The binder, a nanobody, covered a largely helical surface of Helicobacter pyrroline-5-carboxylate reductase, where the target's N-terminal region lay beside a helix from further along its chain, with strands and loops at the edges.

Target sequence: MNNLLFIGYGHMTQAILKGMRAFLNPQQNIIIAGRNPANIEPFLKQEGLDFIKLKACNTICVDDMVVFLTLKPYAFNQFTYTGVANAVLSALAGVSIATLKQHLTANVFVRFMPNIAASMGLSATTMYLEPANTPQTPHLVTLLECFGSVVSVDKEHLIDASMATNGSSLAFLSLVAQGLIDAGVREGLSYKQAFRLVQRSFEGFASLLTTQSPQDITTAICTPGGASIEGLSVLEDRGVRGALMQACHAAVNKYR

Starting binder: QVQLVESGGGPVEAGGSLRLSCAASGRTDSINVMAWFRQAPGKEREFLSVLVIRTDYSSIADSVKGRFTMSRDPAKITVYLQMNGLKPEDTAVYYCAALRRPSILDLDDPSTYDDWGQGTQVTVSS

Residues are numbered sequentially along each chain, not by an antibody scheme. The binder's CDR2 lay over target Pro138 and Val141, CDR1 reached target Glu145, and CDR3 spanned from that helix to target Phe23, Leu24 and Gln28. All structures and changes in binding described here were predicted, not measured. Each mutant was built on and compared with the best design so far, called the template.

## Mutant 1: positions 105 and 106

Incorporating Leu105→Asn and Asp106→Ser was predicted to boost affinity. In CDR3, Leu105 had only grazed the target, whereas Asn105 hydrogen-bonded to target Gln28 and, through its backbone, to target His139. Ser106 gave up the aspartate's contacts with target Met1, and binder Ser103 and Leu107 lost backbone hydrogen bonds. An amide probably suited this polar edge better than leucine, though neither substitution was tested alone. Both entered the template.

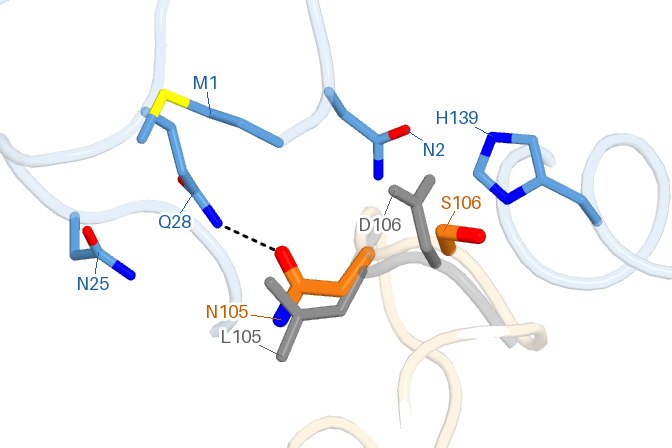
Leu105→Asn and Asp106→Ser near target Met1, Gln28 and His139, with old side chains in gray, new ones in orange and target residues in blue. Dashes in these pictures mark polar contacts in a single prediction; a bond that most other predictions lack is treated as absent in the text.

## Mutant 2: position 57

The modelled interaction between the target and the Tyr57→Asn mutant suffered. This CDR2 tyrosine had rested against target Met127, Thr137, Val141 and Ser152, hydrogen-bonding to the last. Asparagine retained only Thr137 and Val141, apparently being too short to reach the strand residues.

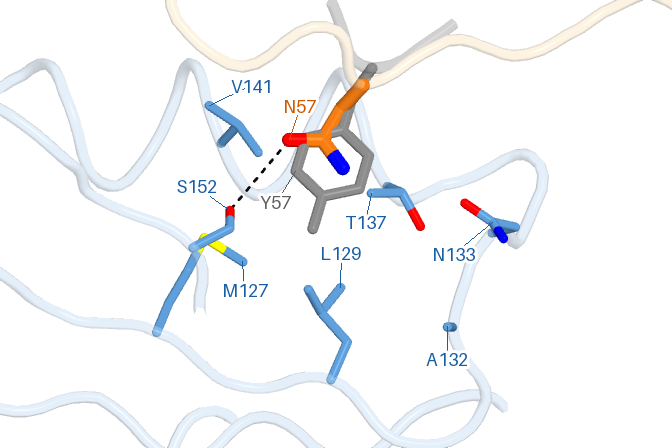
Tyr57→Asn among target Met127, Thr137, Val141 and Ser152.

## Mutant 3: position 105

Set against the template, the Asn105→Pro mutant was far inferior in predicted binding. It could not be placed reliably on the target, so its contacts were unknown. Proline lacks both the side-chain amide that had bonded to target Gln28 and a backbone NH, and its ring may also have distorted the loop.

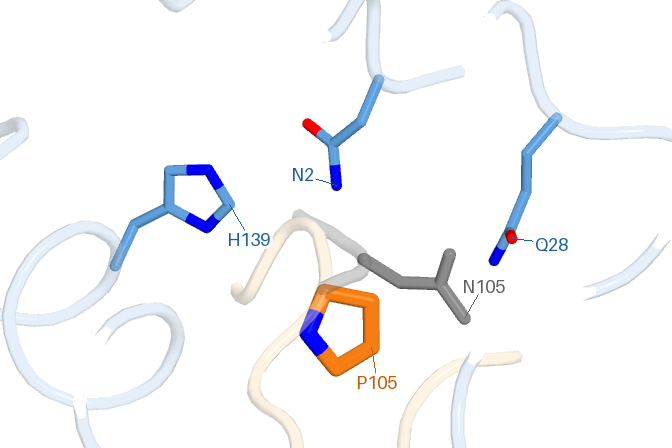
Asn105→Pro, overlaid on the template's pose, beside target Asn2, Gln28 and His139.

## Mutant 4: positions 102 and 104

When introduced together, Pro102→Arg and Ile104→Tyr severely impaired predicted binding. In the template's CDR3, Pro102 had sat against target Phe23, Glu145 and Cys146, and Ile104 against target Leu4, Leu24, Gln28 and Leu143. No trustworthy arrangement emerged for the mutant. Either larger, more polar side chain could have crowded this mostly hydrophobic patch.

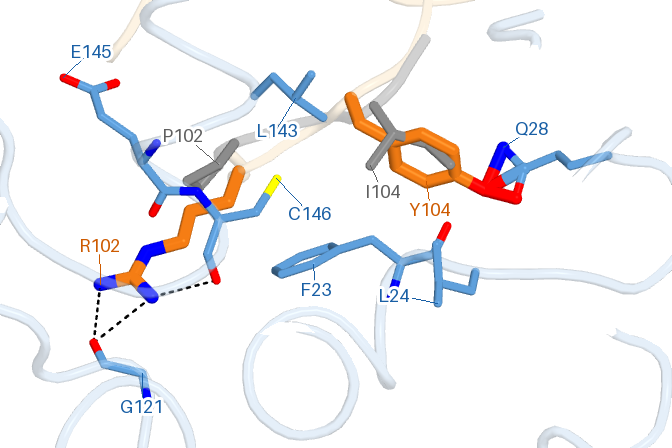
Pro102→Arg and Ile104→Tyr with target Phe23, Leu24, Leu143 and Cys146.

## Mutant 5: positions 58 and 103

Where Ser58→Trp and Ser103→Thr were made, computed affinity climbed. In CDR2, Trp58 merely brushed target Asn133 and Pro138, as serine had. In CDR3, Thr103 turned a glancing contact into a backbone hydrogen bond to target Thr142, which also gained contacts with binder Asn32 and Leu107. The branched threonine may have steadied the loop, but its effect could not be separated from the tryptophan's. Both were carried forward.

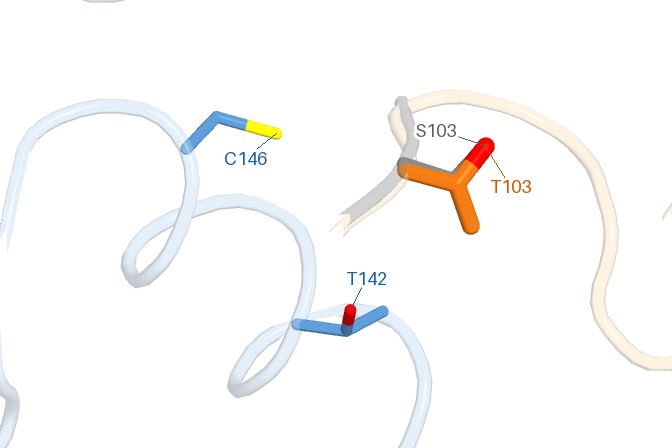
Ser103→Thr beside target Thr142 and Cys146.

## Mutant 6: positions 59 and 104

What Ser59→Thr and Ile104→Leu did to predicted binding was reduce it. In CDR2, Thr59 stayed against target Pro135 and Pro138 but lost serine's hydrogen bond to the Pro135 backbone. Leu104 left target Gln28 and engaged Asn2, Phe23 and Cys146, while binder Asn105 lost its hydrogen bonds. The polar losses plausibly outweighed the new contacts.

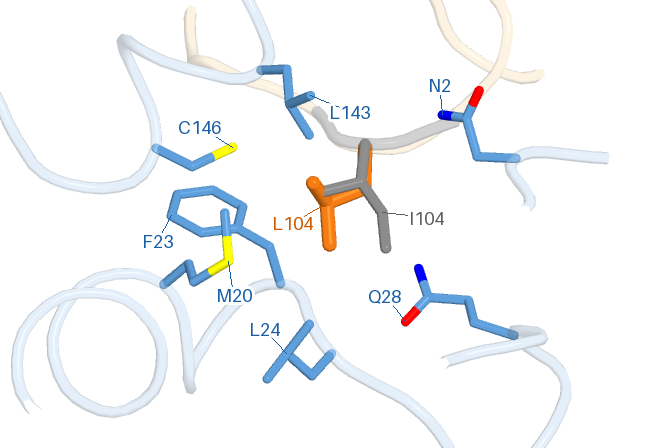
Ile104→Leu among target Phe23, Leu24, Gln28, Leu143 and Cys146.

## Mutant 7: positions 104 and 107

Incorporating Ile104→Val and Leu107→Gln was predicted to reduce affinity sharply. Val104 remained on the hydrophobic patch. Leu107, also in CDR3, had covered target Pro138, His139 and Thr142. Glutamine hydrogen-bonded to these residues, but binder Asn32 and Thr103 lost their own bonds to Thr142. Burying an amide means stripping away its water, a cost the new bonds may not have repaid.

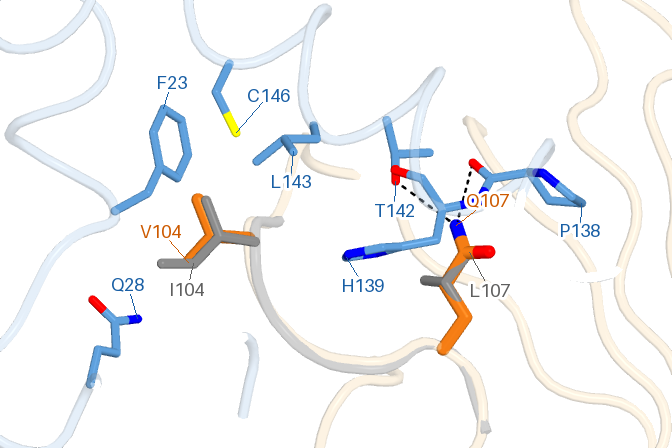
Ile104→Val and Leu107→Gln with target Phe23, Pro138, His139 and Thr142.

## Mutant 8: position 104

The modelled interaction between the target and the Ile104→Val mutant was essentially unaffected. Valine kept target Leu24 and Leu143 and exchanged Gln28 for Phe23, seemingly an even trade. This pointed to Leu107→Gln as the main liability in the previous mutant. The template kept Ile104.

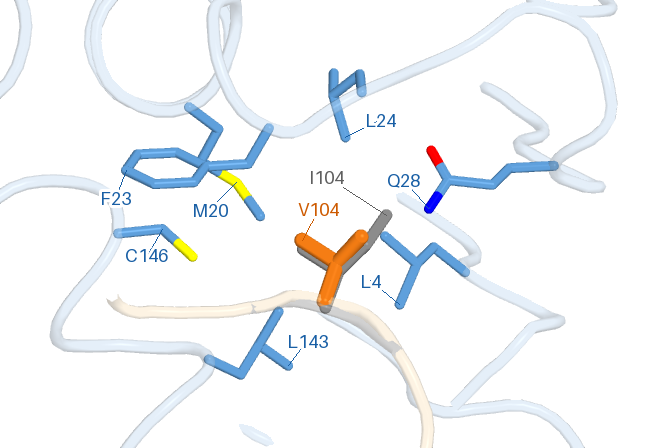
Ile104→Val among target Phe23, Leu24, Gln28 and Leu143.

## Mutant 9: position 57

Compared with the template, the Tyr57→Arg mutant was inferior in computed binding. Arginine kept target Thr137 and Val141 and hydrogen-bonded to target Asn133 and the Ala132 backbone. Like asparagine, however, it lost target Met127 and Ser152, suggesting that length and new hydrogen bonds could not replace the fit of tyrosine's ring and hydroxyl.

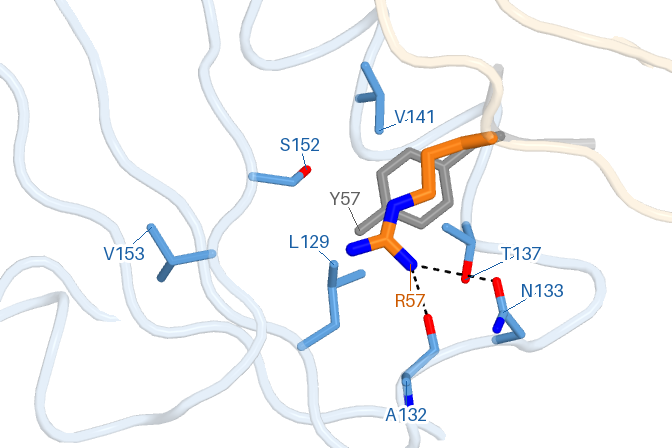
Tyr57→Arg near target Ala132, Asn133, Val141 and Ser152.

## Mutant 10: position 32

When introduced into CDR1, Asn32→Ser improved predicted binding. Asparagine had hydrogen-bonded to target Thr142 and Glu145, whereas serine scarcely reached either, so the contacts did not explain the gain. Ser32 joined the template.

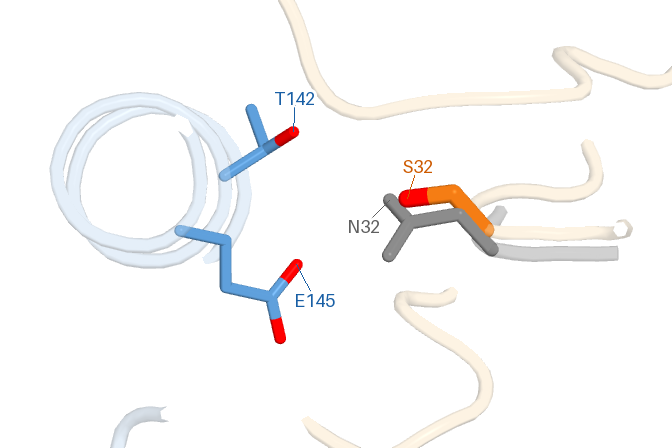
Asn32→Ser opposite target Thr142 and Glu145.

## Mutant 11: positions 30 and 104

Where Ser30→Thr and Ile104→Val were made, expected affinity was preserved. Position 30 in CDR1 made no lasting contact with either side chain. Val104 traded target Leu4 and Gln28 for Phe23 while keeping the backbone hydrogen bond to target Asn2. Neither substitution was adopted.

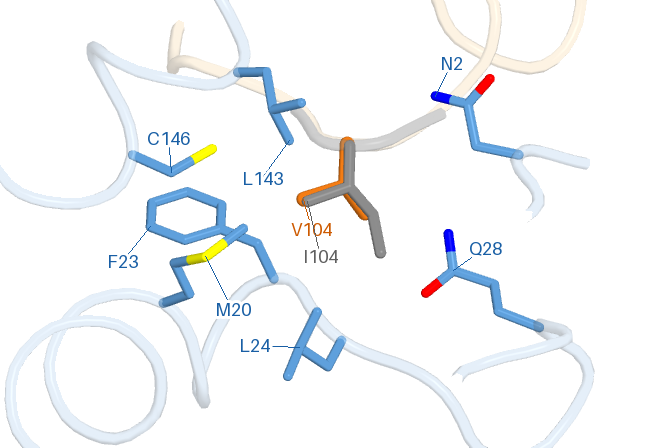
Ile104→Val with target Asn2, Phe23, Leu24 and Leu143.

## Mutant 12: positions 101 and 102

The effect of Arg101→Lys and Pro102→Gly was to reduce predicted binding. In CDR3, Lys101 leaned on target Phe23 as arginine had, but Gly102 only skimmed proline's former partners, target Phe23, Glu145 and Cys146. Among other shifts, binder Ser59 and Thr103 lost hydrogen bonds. Removing the proline ring probably cost both packing and loop rigidity, although lysine may have contributed.

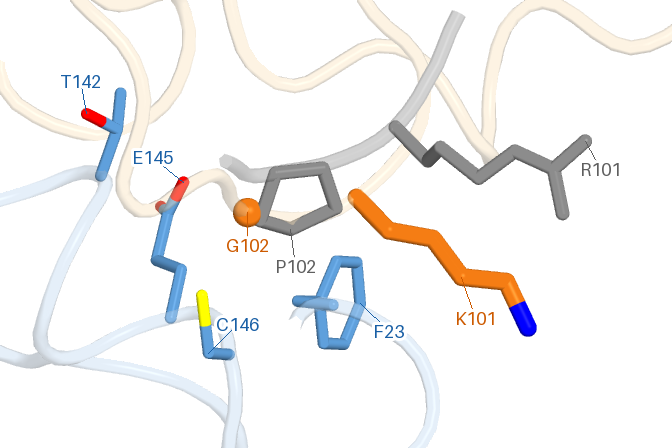
Arg101→Lys and Pro102→Gly near target Phe23, Glu145 and Cys146.

## Mutant 13: positions 32 and 101

Incorporating Ser32→Gly and Arg101→Ser lowered computed affinity. Gly32 lost even the faint contacts with target Thr142 and Glu145, and Ser101 hardly reached target Phe23. Binder Thr55 also left target Val141, and binder Thr103 lost its bond to target Thr142. A long side chain at 101 may have been needed to cover the phenyl ring, but that substitution was not isolated.

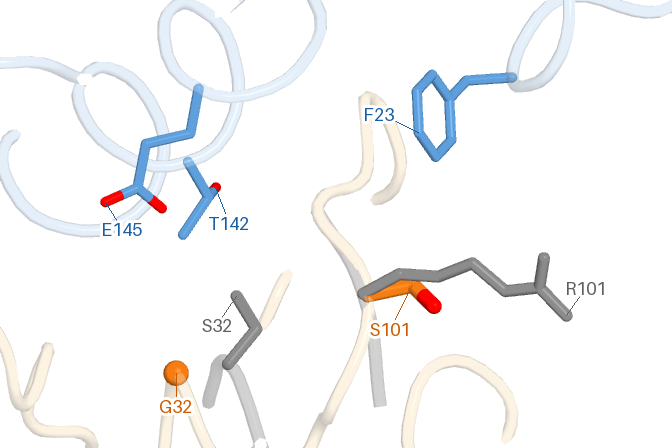
Ser32→Gly and Arg101→Ser with target Phe23, Thr142 and Glu145.

## Mutant 14: positions 104 and 108

The predicted interaction between the target and the mutant carrying Ile104→Val and Asp108→Asn was about unchanged. Val104 again settled on target Phe23, Leu24 and Leu143, giving up Asn2, Leu4 and Gln28. Position 108 in CDR3 had no stable contact, whether charged or neutral. The template stayed as it was.

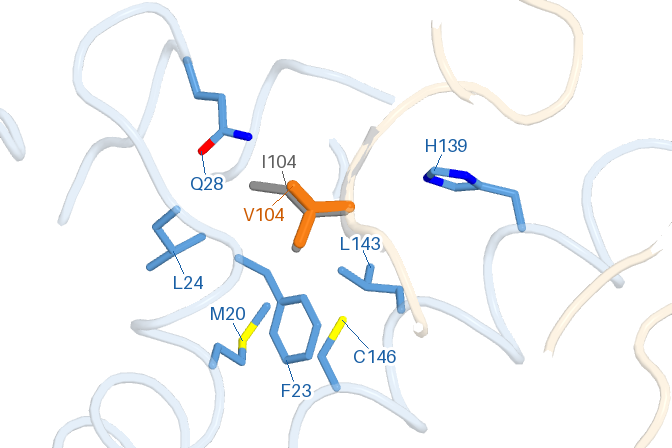
Ile104→Val beside target Phe23, Leu24 and Leu143.

## What the predictions favored

The best design was mutant 10, carrying Asn32→Ser, Ser58→Trp, Ser103→Thr, Leu105→Asn and Asp106→Ser. Its predicted binding was far better than the starting binder's, and its interface was modelled with moderate confidence.

Final binder: QVQLVESGGGPVEAGGSLRLSCAASGRTDSISVMAWFRQAPGKEREFLSVLVIRTDYWSIADSVKGRFTMSRDPAKITVYLQMNGLKPEDTAVYYCAALRRPTINSLDDPSTYDDWGQGTQVTVSS

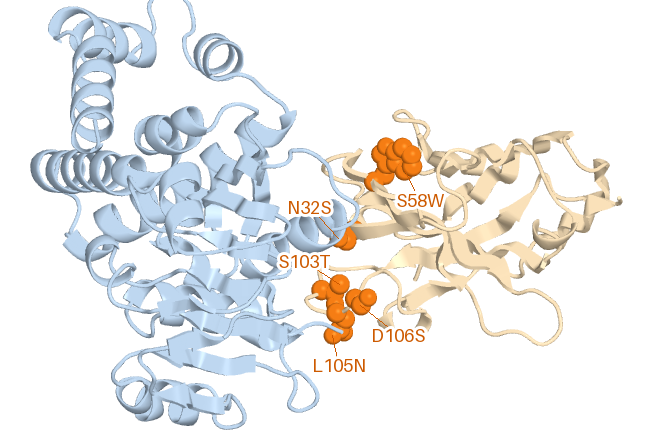
The final complex, with the target in pale blue, the binder in pale orange and side chains that differ from the start as orange spheres.

In the binder's CDR3, the predictions favored hydrophobic packing with a polar edge: a long side chain at 101 and proline at 102 against target Phe23, isoleucine or valine at 104 against target Leu24 and Leu143, leucine at 107 along the helix, and asparagine at 105 bonding to target Gln28. In CDR2 they favored Tyr57, reaching target Met127 and Ser152, and probably Ser59, bonding to the backbone of target Pro135. Serine was preferred to asparagine at binder position 32, while Trp58, Thr103 and Ser106, like the original gain with Asn105, were supported only by paired substitutions.

The predictions argued against replacing the binder's ring at 57, placing proline at 105 or glutamine at 107, enlarging 102 and 104 together, and probably shrinking 101 or 102. On this surface, extra hydrogen bonds did not appear to compensate for removing a well-fitted aromatic or aliphatic side chain.